The target is a membrane-anchored ubiquitin-fold protein from a vascular plant: MAAAGQELLELKFRLSDGSDIGPYKYAPATTIATLKESIIAQWPQEKENGPKSVNDMKLINAGKVLENNKTLSESRVPVGELPGGVITMHVVVRPPSTDKGGEKHPSDSSKHNKCSCSIL

The starting binder is a nanobody of 125 residues: QVQLVESGGGSVQAGGSLRLSCAASGYTSSLKIMGWFRQAPGKEREGVAALLISAGLTYYADSVKGRFTVSLDNAKNTVYLQMNSLKPEDTALYYCAAISKVSRIGRWSDSDIYWGQGTQVTVSA

The predicted pose of the binder on its target:
């Protein structure tokens, strides 16, 4: 009989401040997007402004940025190597969006309520 | 719009078991997390168990780990809470909750959460 036991990967996610989420066990077929959803769901309660979506973070393993649509297996994350090994991935969270309306700040230093009277 | 209907509450002696059900209807394809909260008289509502639908991953409060199991029947859009080895301190009104975006477990804003009406669980010594 084959040793068909579950070959789960035990993953820990290190945040930029050095703290960790996990470890948790994941099947090799788990996509990177699903890992990111798990990180969002487990974001520490005491930290503000965690990532809002999978697109707000990168996962890095062994120096490589993992792609959302690939599984752990497709990303070559080791499976079934040493028993009890915990794989640490690094999480880089995008800062709060600077894209919302960022182009339009009046560069002028004084301007306060002049256009008050547009009648539209 | 999502509606949640709980059932399965009741009274049981300490050491007993109950299984709660929560059927979701409406725009359920948007749901990302389903779970259970409870509120005992005079206490704040607390998270009990949750399930991330995309991965089937489950999360439990420390006070219920090993005794409670959350599960999901995707075909019926129904989440269950199997409660074993019940204790008098498990007595509470149990609420089903569903969330349409992935966010921190246990720290959800009211605007992100669909709530059921609650089902009473009473555990006598």

The site on the target combines a helix (Thr34, Glu37, Ser38, Ile40, Ala41 and Gln42), the strand residues Tyr24 and Tyr26, a largely polar loop from Trp43 to Lys52, and Glu103 from another loop. Residues are numbered sequentially along each chain, with no antibody numbering scheme.

All structures and outcomes here are computed, so statements about binding describe the quality of a predicted interface, untested by experiment. Each variant is compared with the parent sequence, meaning the best design so far.

The first variant changes Ser111 to Gly in the binder's CDR3. The starting design has no reliable placement on the target, so no contacts can be assigned to the serine. The variant is predicted to bind better and becomes the parent sequence. Gly111 makes no consistent contact with the target, so contacts do not explain the gain. Glycine may let the loop adopt a more suitable shape.

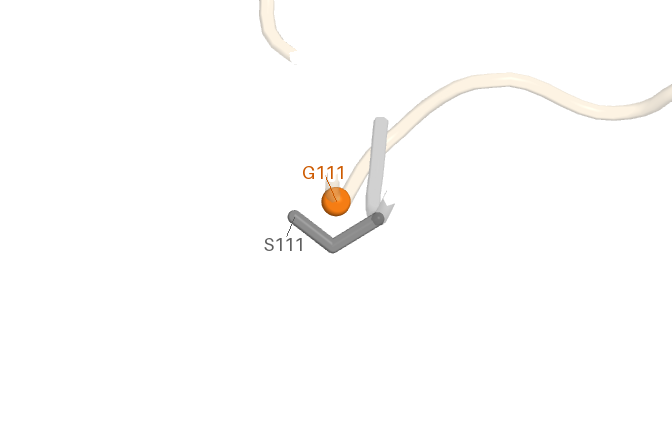
Ser111 to Gly, with the old binder laid onto the new pose and no target residue near enough to draw; close-ups show old side chains in gray, new ones in orange and target residues in blue. In every panel, a dashed line is a polar contact in that particular model; the text counts only contacts that most of the models share.

The next variant combines Leu52 to Asn in CDR2 with Gly106 to Lys and Ile113 to Leu in CDR3. Leu52 rests against the target's Glu37 and Ser38, Gly106 grazes its Gln45, and Ile113 has no lasting contact. Predicted binding is greatly reduced, and the parent sequence stays. The model can no longer place the binder reliably, and this variant alone cannot tell us which change is responsible.

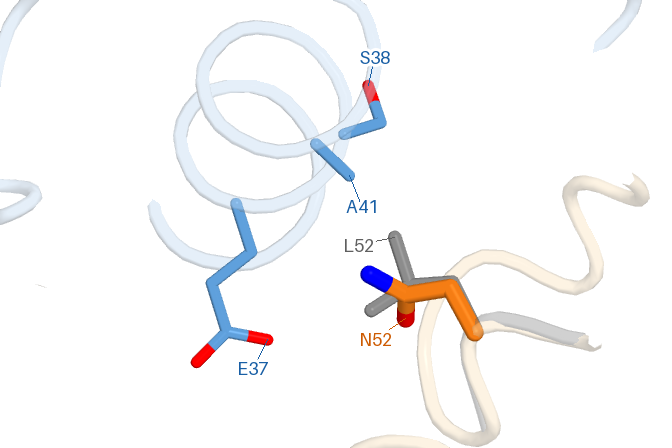
Leu52 to Asn, laid onto the parent's pose beside target Glu37, Ser38 and Ala41.

Ala50 to Arg changes a CDR2 residue that makes no regular contact with the target. This variant is predicted to bind worse and is dropped. Its position on the target is uncertain. No lost contact of the alanine accounts for this, though a long, charged side chain may crowd the neighboring binder loops.

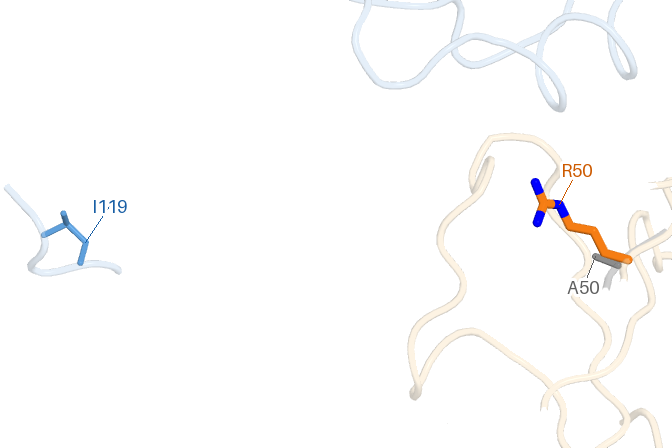
Ala50 to Arg, shown with target Ile119.

Now Leu52 to Asn is made alone, replacing the leucine that lies against Glu37 and Ser38 of the target helix. The result is a large predicted loss, and leucine stays. Again no dependable pose emerges, so this change is enough to account for the earlier triple variant's result. Asparagine is close to leucine in size but polar, which suggests that this part of the helix needs a nonpolar partner.

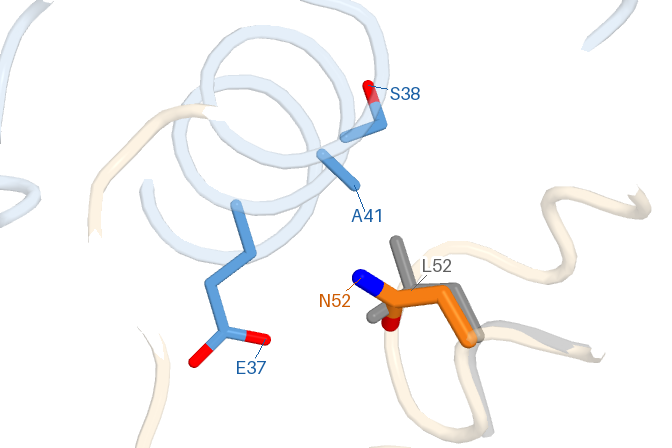
Leu52 to Asn alone, superposed on the parent's pose with target Glu37, Ser38 and Ala41.

In CDR3, consider Ile105 to Phe. The isoleucine packs against target Ala41, and the two residues share a backbone-to-backbone hydrogen bond. The variant is expected to be a much stronger binder and becomes the parent sequence. Phe105 keeps both interactions, extends its packing to target Gln42 and hydrogen-bonds through its backbone to target Gln45. The pose shifts, and binder Arg104 loses a hydrogen bond to the Gln45 backbone. The broad ring probably covers the helix better, since the small side chain of Ala41 leaves room for a large partner.

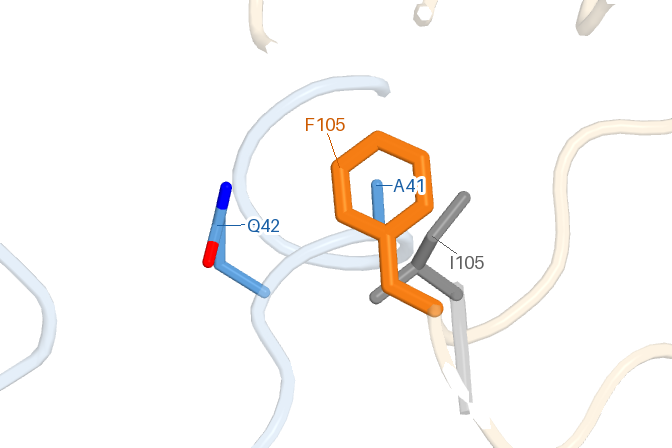
Ile105 to Phe near target Ala41 and Gln42, with the old binder laid onto the new pose.

Arg107 to Leu replaces a CDR3 residue that hydrogen-bonds to both the backbone and the side chain of target Gln45. Predicted binding is reduced, so arginine is retained. Leu107 still lies against Gln45, but its side chain cannot donate hydrogen bonds. Packing alone seems a poor substitute at this polar loop.

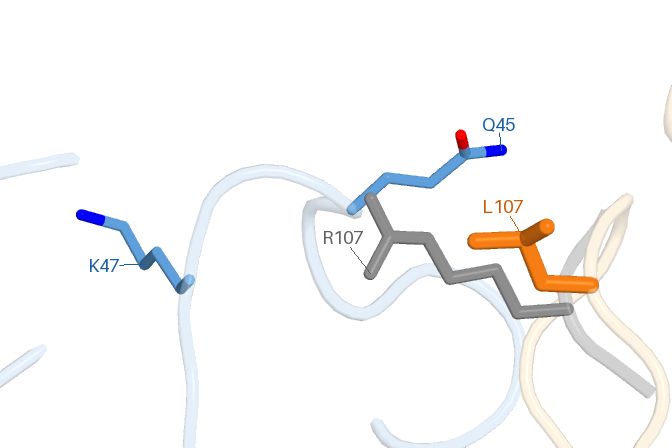
Arg107 to Leu, with target Gln45 and Lys47.

Phe105 to Ser exchanges the ring that covers target Ala41 and Gln42, at a position whose backbone bonds to Ala41 and Gln45. By the model, this variant is far less likely to bind, and it is set aside. It has no well-defined pose. Serine has the same backbone groups to offer, so the bulky nonpolar side chain is probably what holds them in place.

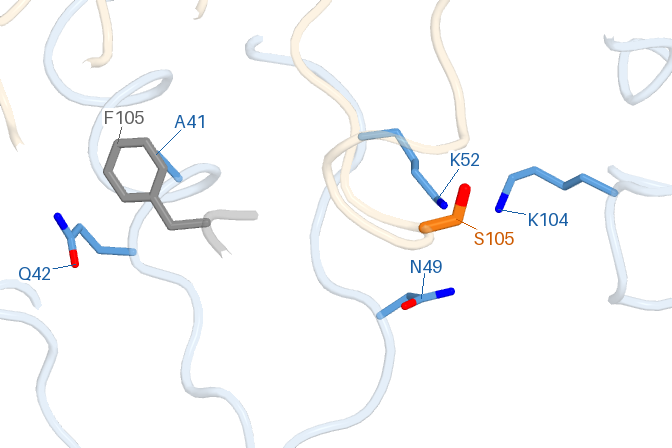
Phe105 to Ser, laid onto the parent's pose among target Ala41, Gln42, Asn49 and Lys52.

Back in CDR2, Leu57 to Asp alters a residue nestled against the target's Tyr24, Ser38 and Gln42. The variant is predicted to bind much worse and is not kept. The model finds no convincing placement for it. A likely reason is the cost of stripping water from a carboxylate in a patch that offers no positive charge in return.

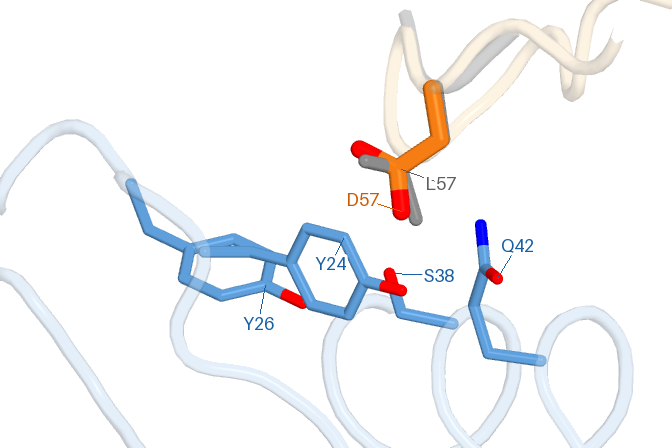
Leu57 to Asp, superposed on the parent's pose with target Tyr24, Tyr26, Ser38 and Gln42.

Lys32 to Asn changes a CDR1 residue that forms a salt bridge with target Glu37. Predicted binding falls sharply, and lysine stays. The binder no longer settles into a reliable pose. Asparagine is shorter and uncharged, so the result suggests that this parent sequence relies on the charge pair, although the lysine could also support the binder's own loops.

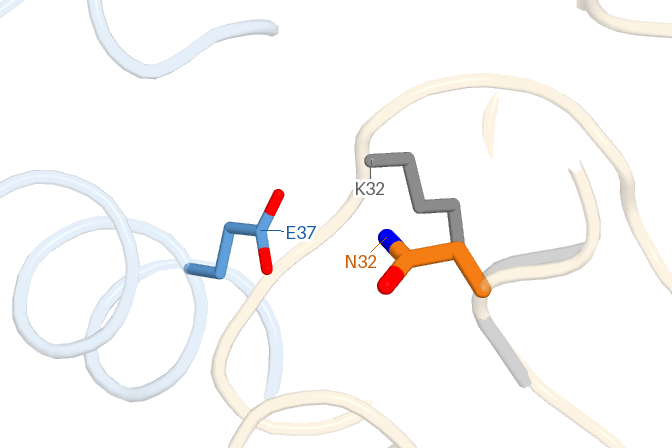
Lys32 to Asn, laid onto the parent's pose beside target Glu37.

Three changes now come together: Leu57 to Val, Gly106 to Phe and Tyr114 to Asp. Leu57 touches target Tyr24, Ser38 and Gln42, while in CDR3 Gly106 only brushes target Gln45 and Tyr114 has no persistent contact. Predicted binding is improved, and all three changes enter the parent sequence. In a shifted pose, Val57 sits against target Tyr24, Tyr26 and Gln42, and neither Phe106 nor Asp114 engages the target consistently. The salt bridge from binder Lys32 to target Glu37 disappears, so it is not needed in every pose. Compact valine may fit the tyrosines better, but the gain cannot be credited to any one change.

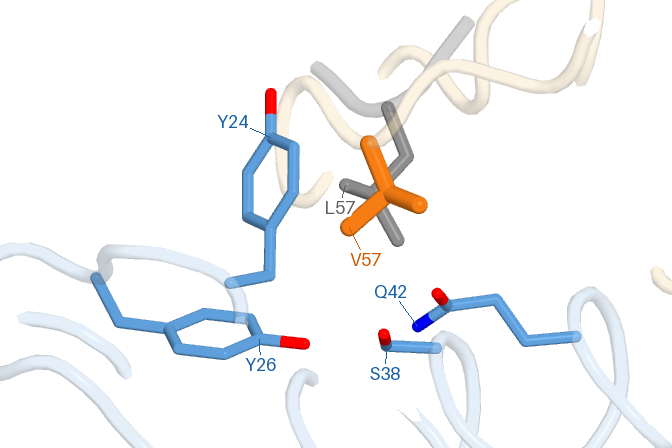
Leu57 to Val, with target Tyr24, Tyr26, Ser38 and Gln42.

Arg104 to Val takes us back to CDR3. In the present parent sequence, the arginine lies along target Trp43 and Gln45, hydrogen-bonds to the backbone of Pro44, Lys47 and Glu48, and forms a salt bridge with target Glu103. The variant is expected to be a weaker binder and is discarded. Val104 keeps only the packing against Trp43. As the pose shifts, binder Lys32 regains its salt bridge, while binder Arg107 loses its bond to the Gln45 side chain. Valine apparently lacks both the reach and the hydrogen-bond donors that this loop calls for.

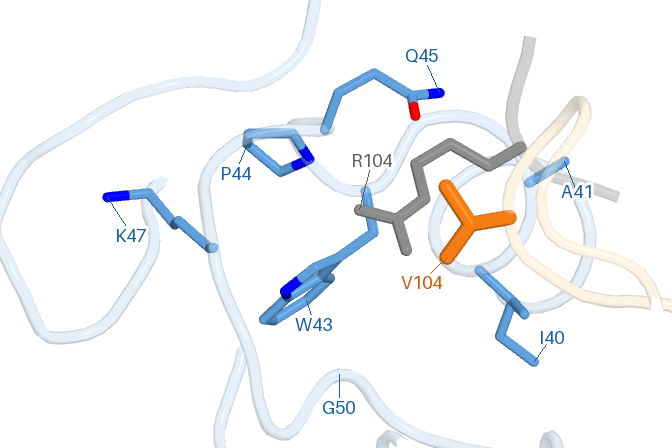
Arg104 to Val, with target residues including Trp43, Pro44, Gln45 and Lys47.

Next is Phe105 to Pro. The phenylalanine now packs against target Ala41, with its backbone still bonded to Ala41 and Gln45. There is a large predicted loss, and the parent sequence stands. No trustworthy pose remains. Proline has no backbone NH to donate, restricts the loop's shape and offers less surface than the aromatic ring, and any of these could contribute.

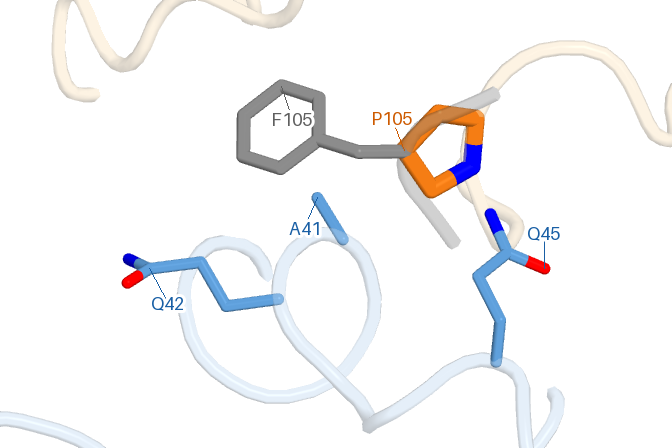
Phe105 to Pro, with target Ala41, Gln42 and Gln45.

Phe105 to Asn starts from the same contacts with target Ala41 and Gln45. This variant is predicted to bind far worse, so phenylalanine remains. The binder's placement is again unresolved. Asparagine has a backbone NH and is larger than serine, but it is polar. Taken together, the residues tried here point to a need for a large hydrophobic side chain.

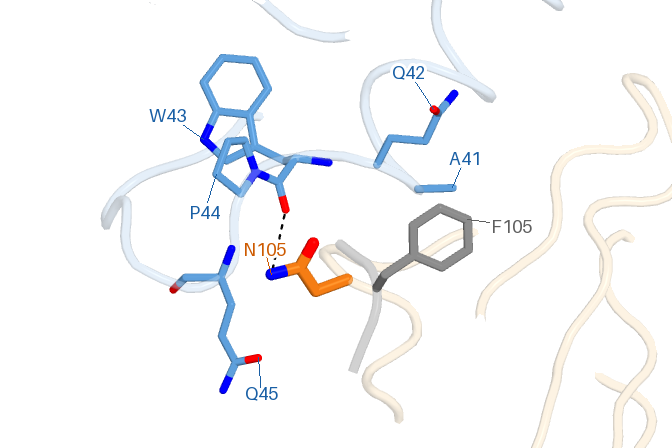
Phe105 to Asn, with the target stretch from Ala41 to Gln45.

Another variant joins Val57 to Met and Tyr59 to Asn in CDR2 with Arg104 to Trp. Val57 meets target Tyr24, Tyr26 and Gln42, Tyr59 lightly touches target Gln45, and Arg104 engages the target's Trp43 loop and Glu103. Predicted binding is much reduced, and none of the changes is kept. Met57 packs against target Tyr24, Ser38 and Gln42, Asn59 has no stable contact, and Trp104 only skims target Ala41 and Gln42. The shifted pose restores the Lys32 salt bridge but costs binder Phe105 its bond to Gln45 and binder Arg107 its bond to that residue's backbone. Losing the arginine's network is a plausible cause, though the changes are not separated here.

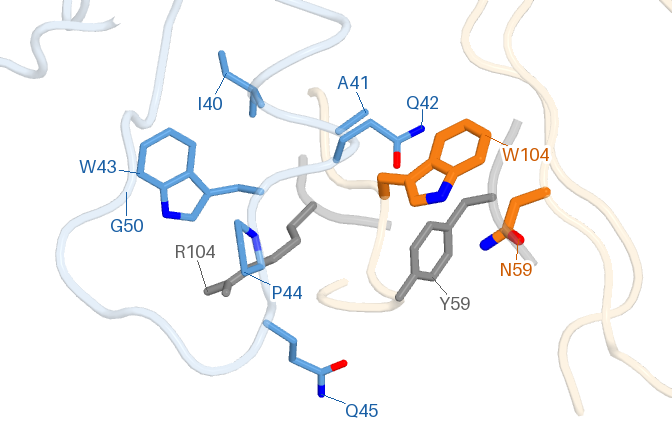
Arg104 to Trp and Tyr59 to Asn, with target residues including Ala41, Gln42, Trp43 and Gln45.

Arg104 to Phe is a single change to the residue that bonds to the target loop's backbone and pairs with target Glu103. By the model, the variant is much less likely to bind, and arginine stays. Phe104 packs only against target Trp43. The pose moves, with binder Lys32 bridging to target Glu37 and binder Arg107 gaining packing against target Gln45. An aromatic ring suits neighboring position 105, but here it seems unable to replace the polar interactions.

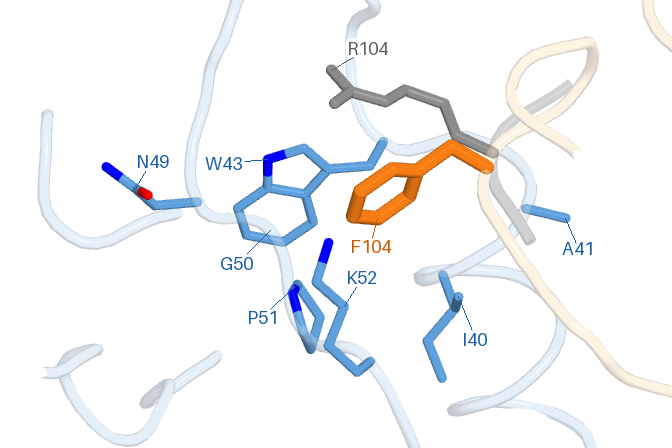
Arg104 to Phe, with target residues including Ile40, Ala41, Trp43 and Asn49.

Gly56 to Trp alters a CDR2 residue whose backbone hydrogen-bonds to target Tyr24. The outcome is a predicted loss, and glycine is retained. Trp56 makes no sustained contact with the target, although the Lys32 salt bridge returns. The bulky residue may reshape the turn and draw its backbone away from the tyrosine.

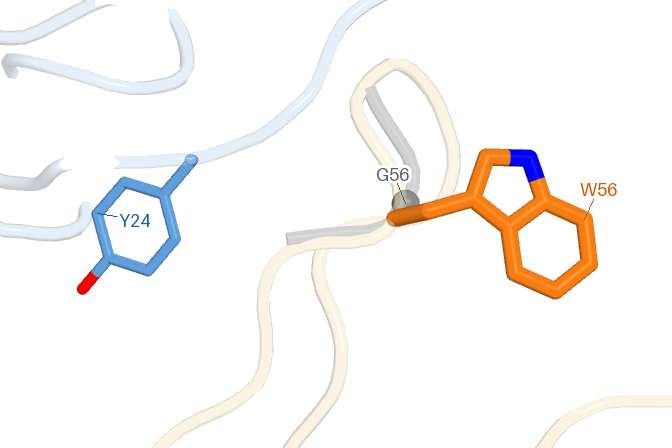
Gly56 to Trp, with target Tyr24.

Arg104 to Met again replaces the side chain that runs along target Trp43 and Gln45 and bonds to the loop backbone and Glu103. The variant is expected to be a far weaker binder and is not carried forward. Met104 preserves the packing against Trp43 and Gln45 but makes neither the hydrogen bonds nor the salt bridge. Since methionine is also long and flexible, the comparison suggests that arginine's charged guanidinium group is what matters. The contacts do not explain why valine loses less.

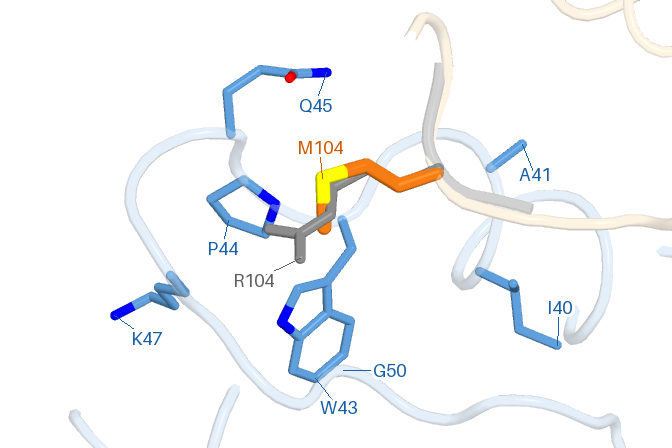
Arg104 to Met, with target residues including Trp43, Pro44, Gln45 and Lys47.

The best design overall carries Leu57 to Val, Ile105 to Phe, Gly106 to Phe, Ser111 to Gly and Tyr114 to Asp. It is predicted to bind far better than the starting nanobody, and its interface is modelled with confidence.

Its sequence is: QVQLVESGGGSVQAGGSLRLSCAASGYTSSLKIMGWFRQAPGKEREGVAALLISAGVTYYADSVKGRFTVSLDNAKNTVYLQMNSLKPEDTALYYCAAISKVSRFFRWSDGDIDWGQGTQVTVSA

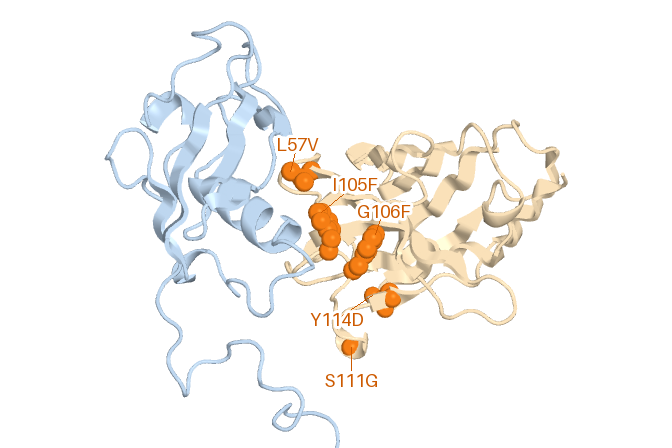
The final complex, with the target in pale blue, the binder in pale orange and the side chains that differ from the start as orange spheres.

Against this target, the predictions favor nonpolar packing on the helix and tyrosines, together with hydrogen-bond donors for the adjoining loop. In the binder's CDR3, they favor a large hydrophobic residue at 105, with phenylalanine the best of those tried, covering target Ala41 while its backbone bonds to Ala41 and Gln45. They favor arginine at 104, to reach the target's loop backbone and Glu103, and at 107, to bond with Gln45. In CDR2, they favor leucine at 52 against the helix, glycine at 56 beside target Tyr24, and an aliphatic residue such as valine or leucine at 57. Binder Ser54 hydrogen-bonds to target Glu37, and binder Val102 rests on target Glu37 and Ile40, but neither is varied. Away from the contacts, glycine is preferred to serine at 111.

The changes to avoid, by the same predictions, are polar or charged residues at 52, 57 and 105, proline at 105, hydrophobic replacements for Arg104 or Arg107, and bulky residues at 50 and 56. Lys32 is worth keeping, but its salt bridge to target Glu37 is not predicted to make up for lost hydrogen bonds to the target's loop or Tyr24.